Substitutions in a minibinder against a glyoxalase-family protein

The binder covers a surface made mostly of β-strands on its target, a glyoxalase/bleomycin resistance protein/dioxygenase. An exposed strand edge runs beside a patch of nonpolar and aromatic side chains, with charged residues nearby. All structures and outcomes here are computed predictions that no experiment has verified.

Target sequence: MNSFAGSAIDHVGIGVSDISHAQVFYESVLRPLGITLVMSIANEPPCAKPRRLGFGSGGKPFFWVHEAPVPSQGAHIALIATSREAVDAFYAAGIAAGGQDNGAPGIRRNYHSGYYAAYVLAPHDVNLEACSGLMKPDTHLGENARHREVSDDQATSYLYP

Starting binder, 64 residues: SSDLFDDPPGGYLVFYFDENGEPRIKEFETQDAILRFLSENSDKVSKRVLVEDSYGKTFSIELI

Structure prediction before any mutation:
């Protein structure tokens, strides 16, 4: 009973001024998270340049990047990583693709002891985060030998992030 | 409006080939409906899909 259900966000869209540059960046930084380009939208000839890119998983695009005259500036988006290694790879890929360091991979004890995250500034200073360990820590029952350890109190560990 | 996906009142025609290679045309009112259809049916549609809006403008969607 002490786990978070999935988020309610179906998809998000961000605007960029240079979609060719953004495509290279997002293809690199998102891949360690299992997020890949799954759809692209382009005007028909004579223009074959994509105007909108749909990144996602399982054929579902949920992270959209589109050309915009006024780019999205300074948003914060946190994406789920399946492991600490994925967080590390996300950070390395983001730096290698020209993103700015905004928080090297590490435990964020201000949230809780299992929260592991990294932050990269994407084009237009979008603060892109990958995070692992979102489920609140449980008390290892074998270590404490308590059958009915109160799972009701564990919700407070998510209030620190 | 500056919306990238302003939906025209007459909607869209979507042209694709099904899993048997047969040409198909479907109508949709919104681009969101098109994208939902493609994501839910990615194994039943061609990788390239042509969309024509009610004003005659066309664009393509590539399923990767």
């Amino acid at each position: 009973m002490n786990s978070f259900a999935g988020s309610a966000i179906d998809h998000v869209g961000i605007g960029v001024s240079d979609i060719s540059h953004a495509q290279v960046f997002y293809e690199s930084v998102l891949r360690p998270l299992g997020i890949t380009l799954v759809m692209s939208i382009a005007n028909e000839p004579p223009c074959a340049k994509p105007r909108r890119l749909g990144f996602g998983s399982g054929g579902k695009p949920f992270f959209w990047v589109h050309e915009a005259p006024v780019p999205s500036q300074g948003a914060h988006i946190a994406l789920i990583a399946t492991s600490r290694e994925a967080v590390d790879a996300f950070y390395a890929a983001g730096i290698a693709a020209g993103g700015q360091d905004n928080g090297a991979p590490g435990i964020r004890r201000n949230y809780h002891s299992g929260y592991y995250a990294a932050y990269v500034l994407a084009p237009h200073d979008v603060n892109l985060e990958a995070c692992s360990g979102l489920m609140k820590p449980d008390t290892h029952l074998g270590e404490n030998a308590r059958h009915r350890e109160v799972s009701d109190d564990q919700a407070t560990s998510y209030l620190y992030p | 409006s500056s919306d990238l996906f302003d939906d025209p009142p007459g909607g869209y025609l979507v042209f694709y080939f099904d899993e048997n290679g047969e040409p198909r045309i479907k109508e949709f009112e919104t681009q969101d409906a098109i994208l939902r259809f493609l994501s839910e049916n990615s194994d039943k549609v061609s990788k390239r899909v042509l969309v024509e809006d009610s004003y005659g403008k066309t664009f393509s969607i590539e399923l990767i």

The binder's fourth strand and C-terminal residue pair with the target backbone at Val38, Ser40 and Ala42. Its helix meets target Trp64, and its N-terminal loop lies against target Arg52 and His66. Each step makes substitutions in the current lead, the best binder so far, beginning with this one.

1. Q: Compared with the current lead, does the Gln31→Met/Leu63→Phe version bind better? A: No, predicted binding declines. In the lead, Gln31 on the helix only grazes target Arg52, and Leu63 on the fourth strand grazes target Val38. The variant cannot be placed reliably on the target, and such light contacts do not explain why.

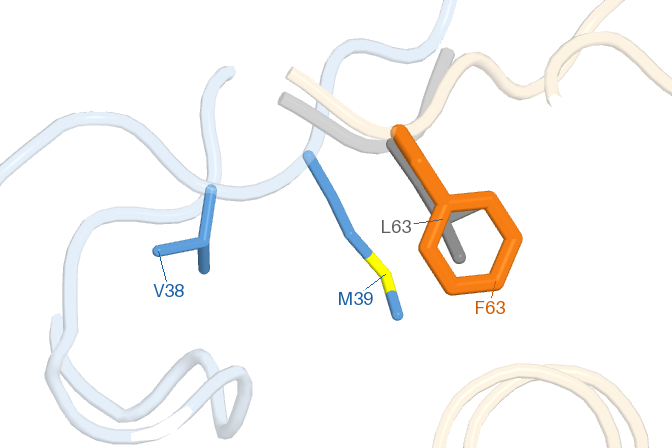
Leu63→Phe near target Val38 and Met39, with the old side chain gray, the new one orange and target residues blue. Each close-up shows one of several predicted models, with close polar atoms joined by dashes; the discussion ignores those that don't recur across predictions.

2. Q: Verdict on Ala33→Asp/Ser39→Thr/Ile64→Lys? A: Detrimental, as modelled. On the binder's helix, Ala33 has no lasting contact and Ser39 only faint ones, whereas terminal Ile64 rests against target Leu37, Val38 and Met39. Lysine may suit that nonpolar patch poorly, but the variant has no dependable bound structure and no single substitution can be blamed.

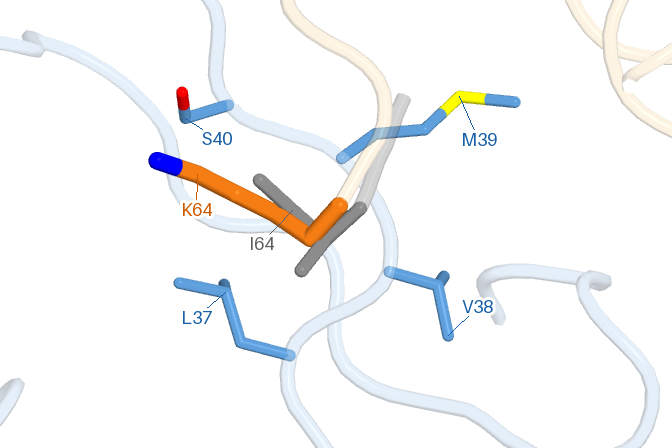
Ile64→Lys beside target Leu37, Val38, Met39 and Ser40.

3. Q: Does binding survive Phe59→Asp/Glu62→Leu intact? A: Yes, predicted binding is about the same, so the lead stays. On the fourth strand, Asp59 still touches target Ile41, and Leu62 retains the backbone hydrogen bond to target Ser40. A new salt bridge from Asp59 to target Arg51 may be offset by binder Lys57 approaching the same positive charge and binder Ile64 leaving target Met39.

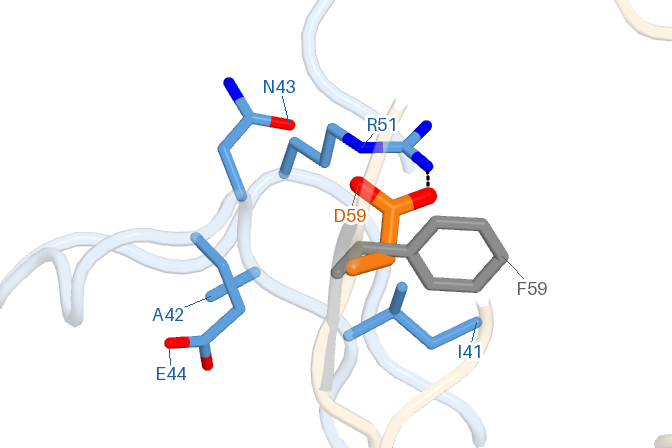
Phe59→Asp with target Ile41 through Glu44 and Arg51.

4. Q: Would you keep the Leu63→Val variant or drop it? A: Either way; computed binding hardly shifts, and the lead retains leucine. This strand position goes from brushing target Val38 to resting on target Met39, while binder Ile61 loses its contact with that methionine. The exchange appears even.

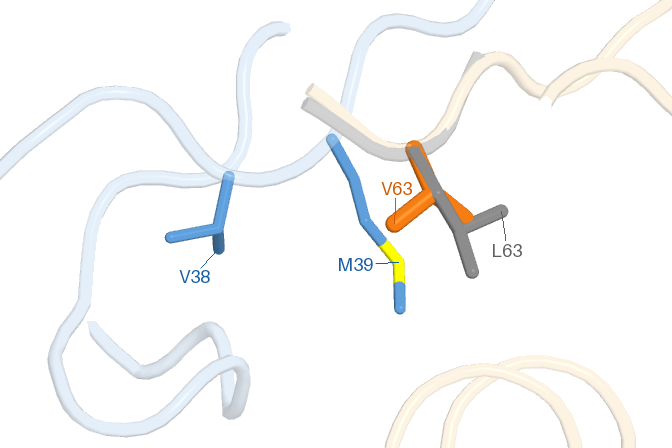
Leu63→Val next to target Val38 and Met39.

5. Q: Would Phe5→Val/Arg48→Tyr strengthen the binder's grip? A: No, predicted binding stays roughly where it was, and neither is adopted. Loop position 5 gives up a faint contact with target Arg52, and position 48, on the third strand, loses its salt bridge to target Glu44. That bridge seems dispensable, as ion pairs exposed to water often are.

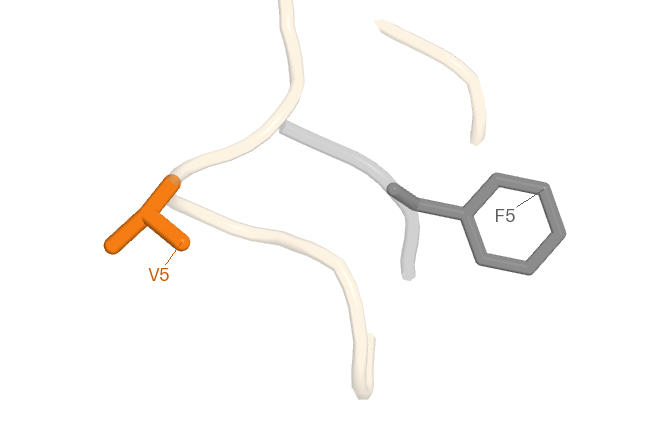
Phe5→Val, with the old binder laid onto the new pose and no target residue close enough to draw.

6. Q: Is the binder worse after Phe5→Glu/Ile61→Leu? A: Yes, it is predicted to bind far worse, with no reliable placement. In the lead, Phe5 skims target Arg52, while Ile61 on the fourth strand sits against target Met39 and Ile41. Leucine's different branching may fit there poorly, or the new charge may disturb the binder's loop; this step cannot separate the two.

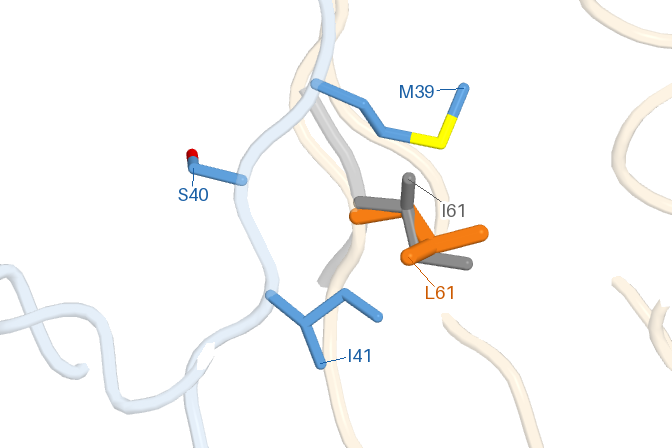
Ile61→Leu facing target Met39, Ser40 and Ile41.

7. Q: Does the Leu35→Arg/Thr58→His version improve on the current lead? A: No, modelled binding declines sharply. The lead's helix sets Leu35 against target Trp64, while Thr58 on the fourth strand just reaches target Asn43 and Glu44. The cost of burying arginine's charge is a plausible cause, though two changes and an uncertain bound structure leave it unproven.

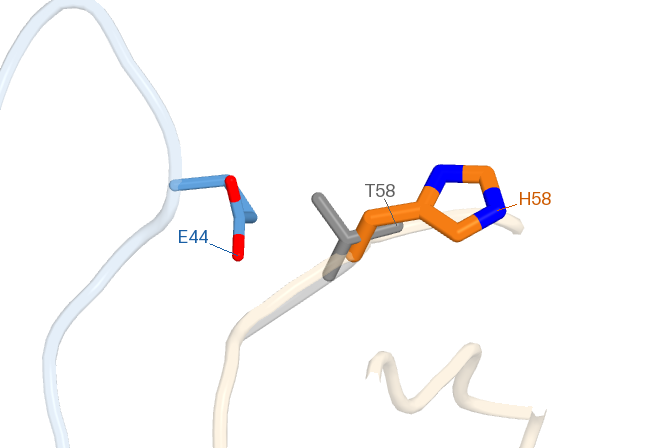
Thr58→His near target Glu44, with the variant laid onto the earlier design's pose.

8. Q: Verdict on Ser39→Thr/Leu50→Ile/Ile64→Leu? A: Neutral in the prediction, so the lead stands. Binder Thr39 leans on target Lys60, and Ile50 on the third strand preserves contact with target Glu44. Leu64 loses target Met39 but keeps target Leu37 and Val38, including the backbone bond. Since Thr39 is tolerated here, it is a less likely culprit in step 2.

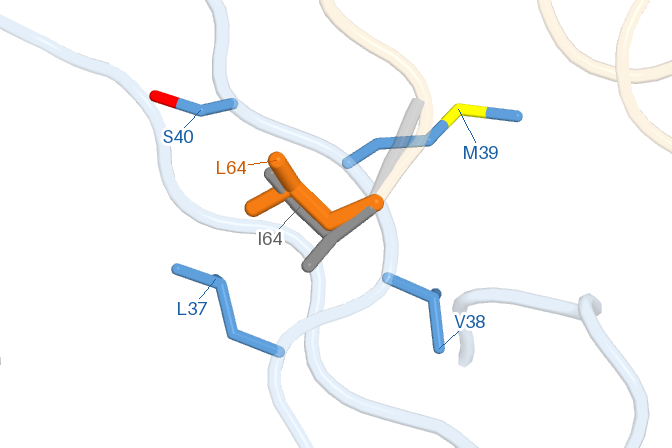
Ile64→Leu alongside target Leu37 through Ser40.

9. Q: Does binding survive Arg48→Asn/Ile64→Pro intact? A: No, it is predicted to weaken greatly, and no trustworthy complex emerges. Losing the bridge from binder Arg48 to target Glu44 is tolerated in step 5, so suspicion falls on proline. It lacks an amide hydrogen and restricts the backbone, which could break the pairing of position 64 with target Val38.

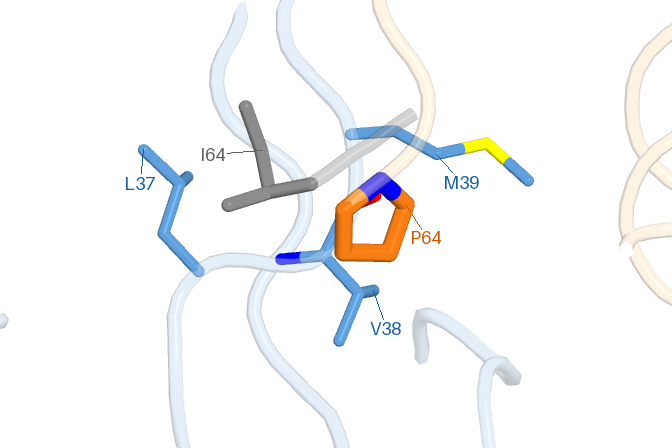
Ile64→Pro by target Leu37, Val38 and Met39, with the variant laid onto the earlier design's pose.

10. Q: Would you keep the Leu35→Ile variant or drop it? A: Keep it; predicted binding improves, and it becomes the current lead. Leucine at this helix position contacts only target Trp64, whereas isoleucine also reaches target Met39 and Pro61. The side chains are equal in size, so the gain probably comes from a shape that better matches this nonpolar patch.

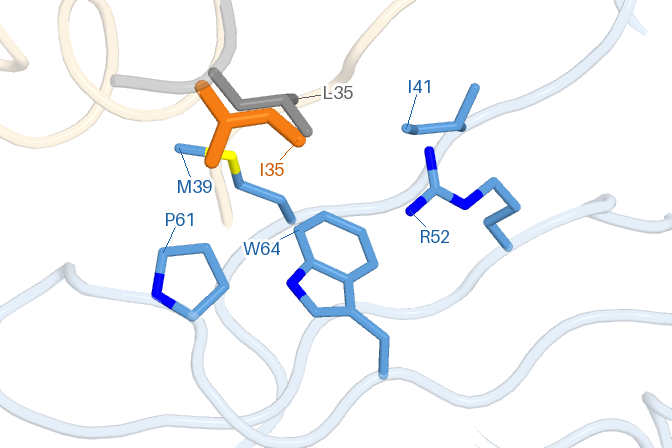
Leu35→Ile among target Met39, Ile41, Arg52, Pro61 and Trp64.

11. Q: Would Asp32→Ser/Ile64→Tyr tighten the hold on the target? A: No, computed binding stays about level, and the lead is unchanged. Tyr64 preserves the terminal contacts and adds packing and a hydrogen bond with target Ser40. Meanwhile, helix position 32 loses its light touch on target His11, and binder Arg48 its bridge to target Glu44. Added contacts need not bring a net gain.

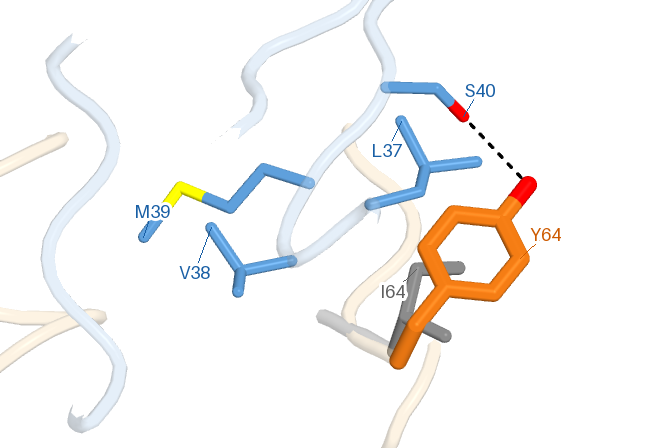
Ile64→Tyr with target Leu37 through Ser40.

12. Q: Does Ser60→Arg/Ile61→Thr leave a worse binder than the current lead? A: Yes, far worse by prediction, with no settled position on the target. The lead's Ser60 hydrogen-bonds to target Glu44 and the backbone of target Ala42, while Ile61 covers target Met39 and Ile41. Bulky arginine and polar threonine may disrupt neighbouring anchors on the pairing strand.

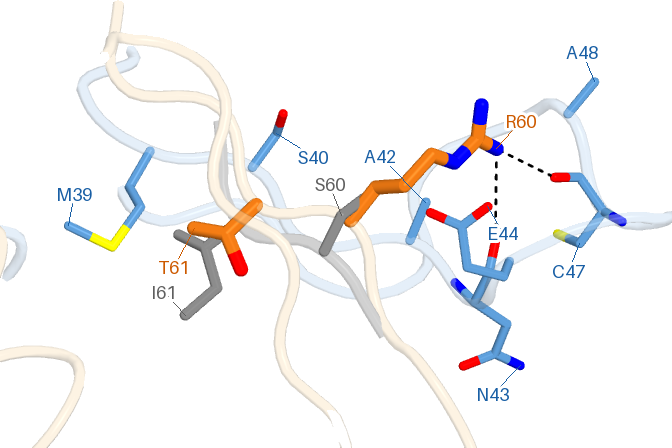
Ser60→Arg/Ile61→Thr with target residues including Met39, Ser40, Ala42 and Glu44.

13. Q: Set against the current lead, does Ser39→Glu improve binding? A: No, predicted binding declines. In this lead, Ser39 hydrogen-bonds to the backbone of target Gly59. Glutamate instead forms a salt bridge with target Lys60 and lies on target Pro61, which binder Ile35 no longer contacts. The new ion pair apparently fails to repay those losses.

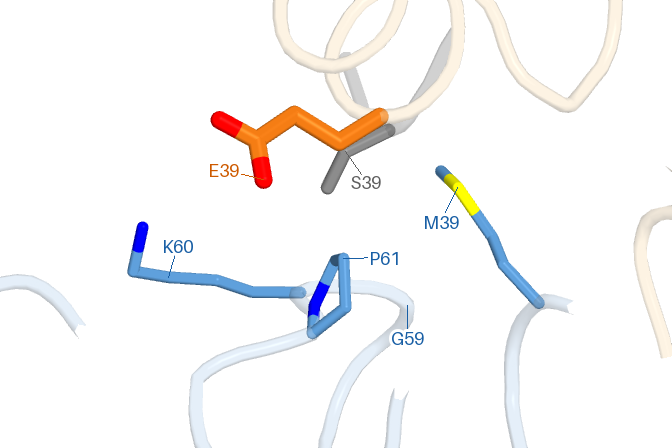
Ser39→Glu near target Met39, Gly59, Lys60 and Pro61.

14. Q: Verdict on Asp32→Val/Thr58→Arg? A: Strongly beneficial, as modelled, and both enter the lead. Val32 settles against target His11, which aspartate only brushed. Arg58 keeps threonine's packing and backbone bond with target Glu44 and may complement its charge. The binder's N-terminal loop also engages further: Ser2 meets target Pro69, and Leu4 gains a backbone hydrogen bond to target Arg52 and contact with target Trp64. Neither substitution can take sole credit.

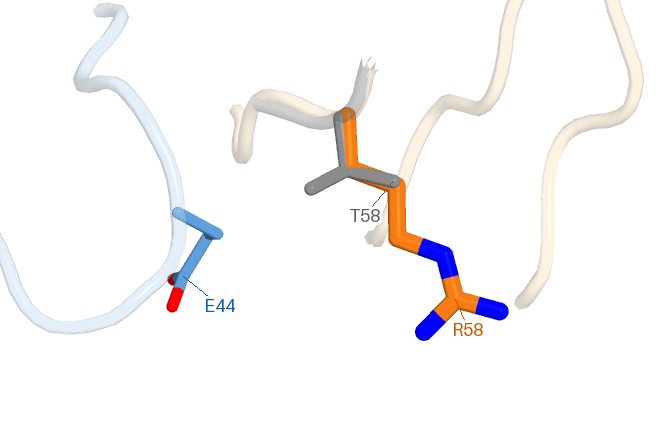
Thr58→Arg beside target Glu44.

15. Q: Does binding come through Ser2→Asn intact? A: Yes, it is predicted to be much the same, and the lead stays. Asn2 keeps the loop's contact with target Pro69 and adds packing and a hydrogen bond at target Val70, the latter to its backbone. Contacts so near a chain end may be too mobile to matter much.

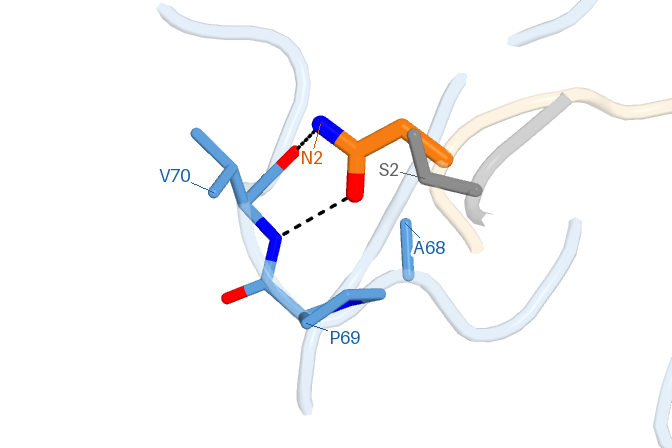
Ser2→Asn with target Ala68, Pro69 and Val70.

16. Q: Keep or drop the Ile61→Thr variant? A: Drop it; modelled binding suffers. Threonine still touches target Ile41 but loses target Met39, and binder Ser39 loses its bond to target Gly59. Threonine branches like isoleucine but is smaller and polar, suggesting that position 61 needs nonpolar bulk. This may also account for part of step 12.

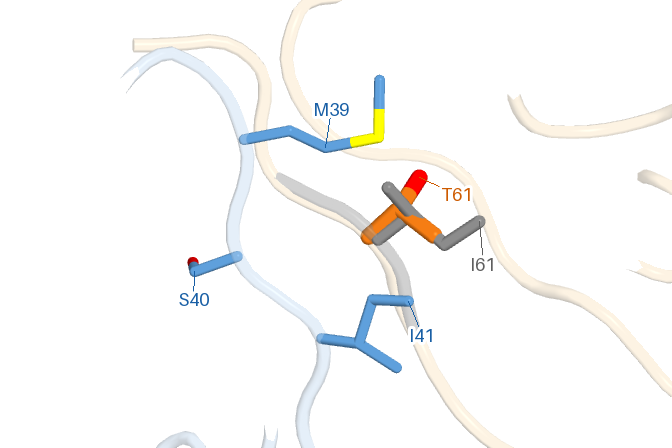
Ile61→Thr opposite target Met39, Ser40 and Ile41.

17. Q: Would Ser39→Phe/Phe59→Ile strengthen the grip? A: No, expected binding stays roughly as it is, and neither is carried forward. Phe39 exchanges serine's hydrogen bond for packing against target Gly59, Lys60 and Pro61, perhaps a fair trade. On the strand, Ile59 takes over phenylalanine's contact with target Ile41.

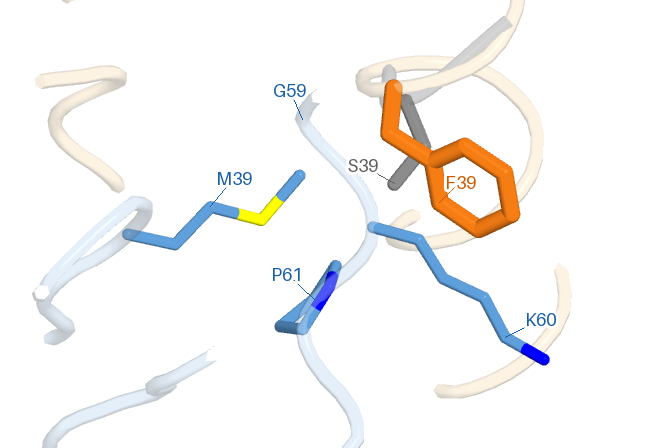
Ser39→Phe by target Met39, Gly59, Lys60 and Pro61.

18. Q: Is the binder worse than the current lead after Ser2→Asn/Pro8→Val/Glu62→Arg? A: No, it is predicted to bind better and becomes the lead. Position 2 loses contact with target Pro69, loop position 8 has no stable contact before or after, and Arg62 keeps the backbone bond to target Ser40. These contacts do not explain the gain. Asn2 alone is neutral in step 15, which points tentatively to the other substitutions.

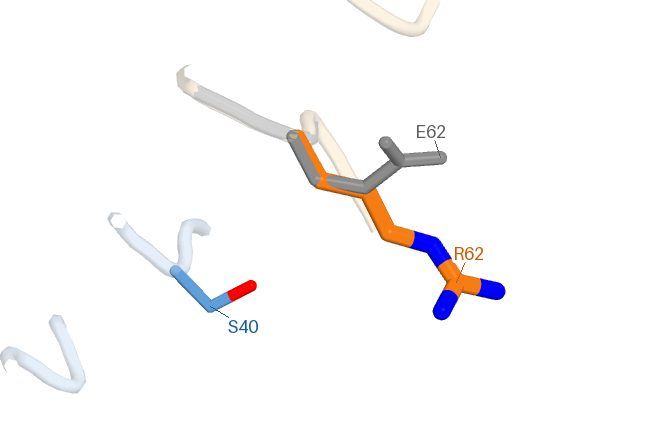
Glu62→Arg next to target Ser40.

19. Q: Does the Leu38→Met/Arg58→Asp version bind better than the current lead? A: No, computed binding declines, and the lead stands. Helix position 38 only skims target Met39 either way, and binder Leu63 gains contact with that methionine. Asp58 keeps the backbone bond to target Glu44 and now lies against it, so repulsion between the two acids is a reasonable but unisolated explanation.

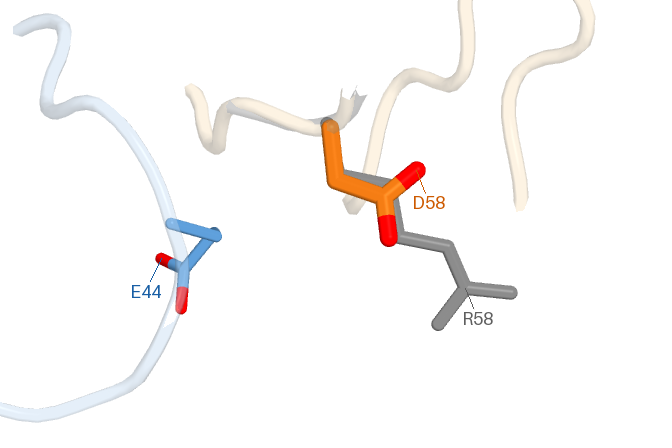
Arg58→Asp beside target Glu44.

The best design overall is the lead from step 18. It carries Ser2→Asn/Pro8→Val/Asp32→Val/Leu35→Ile/Thr58→Arg/Glu62→Arg and is predicted to bind far better than the start, with a confidently modelled interface.

Final sequence: SNDLFDDVPGGYLVFYFDENGEPRIKEFETQVAIIRFLSENSDKVSKRVLVEDSYGKRFSIRLI

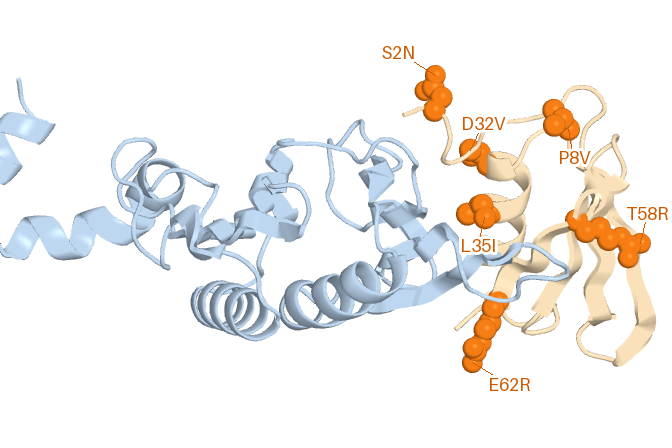
The whole final complex, with the target pale blue, the binder pale orange and side chains that differ from the start as orange spheres.

What does this target want from a binder? The predictions favor a strand whose backbone pairs with target Glu44, Ala42, Ser40 and Val38 through binder positions 58, 60, 62 and 64. Along it, they favor isoleucine at 61 to cover target Met39 and Ile41, and a sizeable uncharged residue at 64, where isoleucine, leucine and tyrosine all serve. Binder Ser60 adds a hydrogen bond to target Glu44, while position 59 is permissive. Arginines at 58 and 62 accompany predicted gains, though neither is tested alone.

On the helix, the clearest preference is isoleucine at 35, against target Met39, Pro61 and Trp64. Valine at 32 may help, and position 39 accepts serine, threonine or phenylalanine. In the final model, binder Gln31 hydrogen-bonds to target Arg52 and binder Arg36 pairs with target Asp10. The nonpolar loop residues Leu4 and Phe5 together cover target His11, Arg52, Trp64 and His66.

The predictions argue directly against threonine at binder position 61 and glutamate at 39. With less certainty, because other substitutions accompany them, they discourage arginine at 35 or 60, aspartate at 58, leucine at 61, and lysine or proline at 64. Overall, they favor preserved backbone pairing and well-fitted nonpolar side chains over additional salt bridges.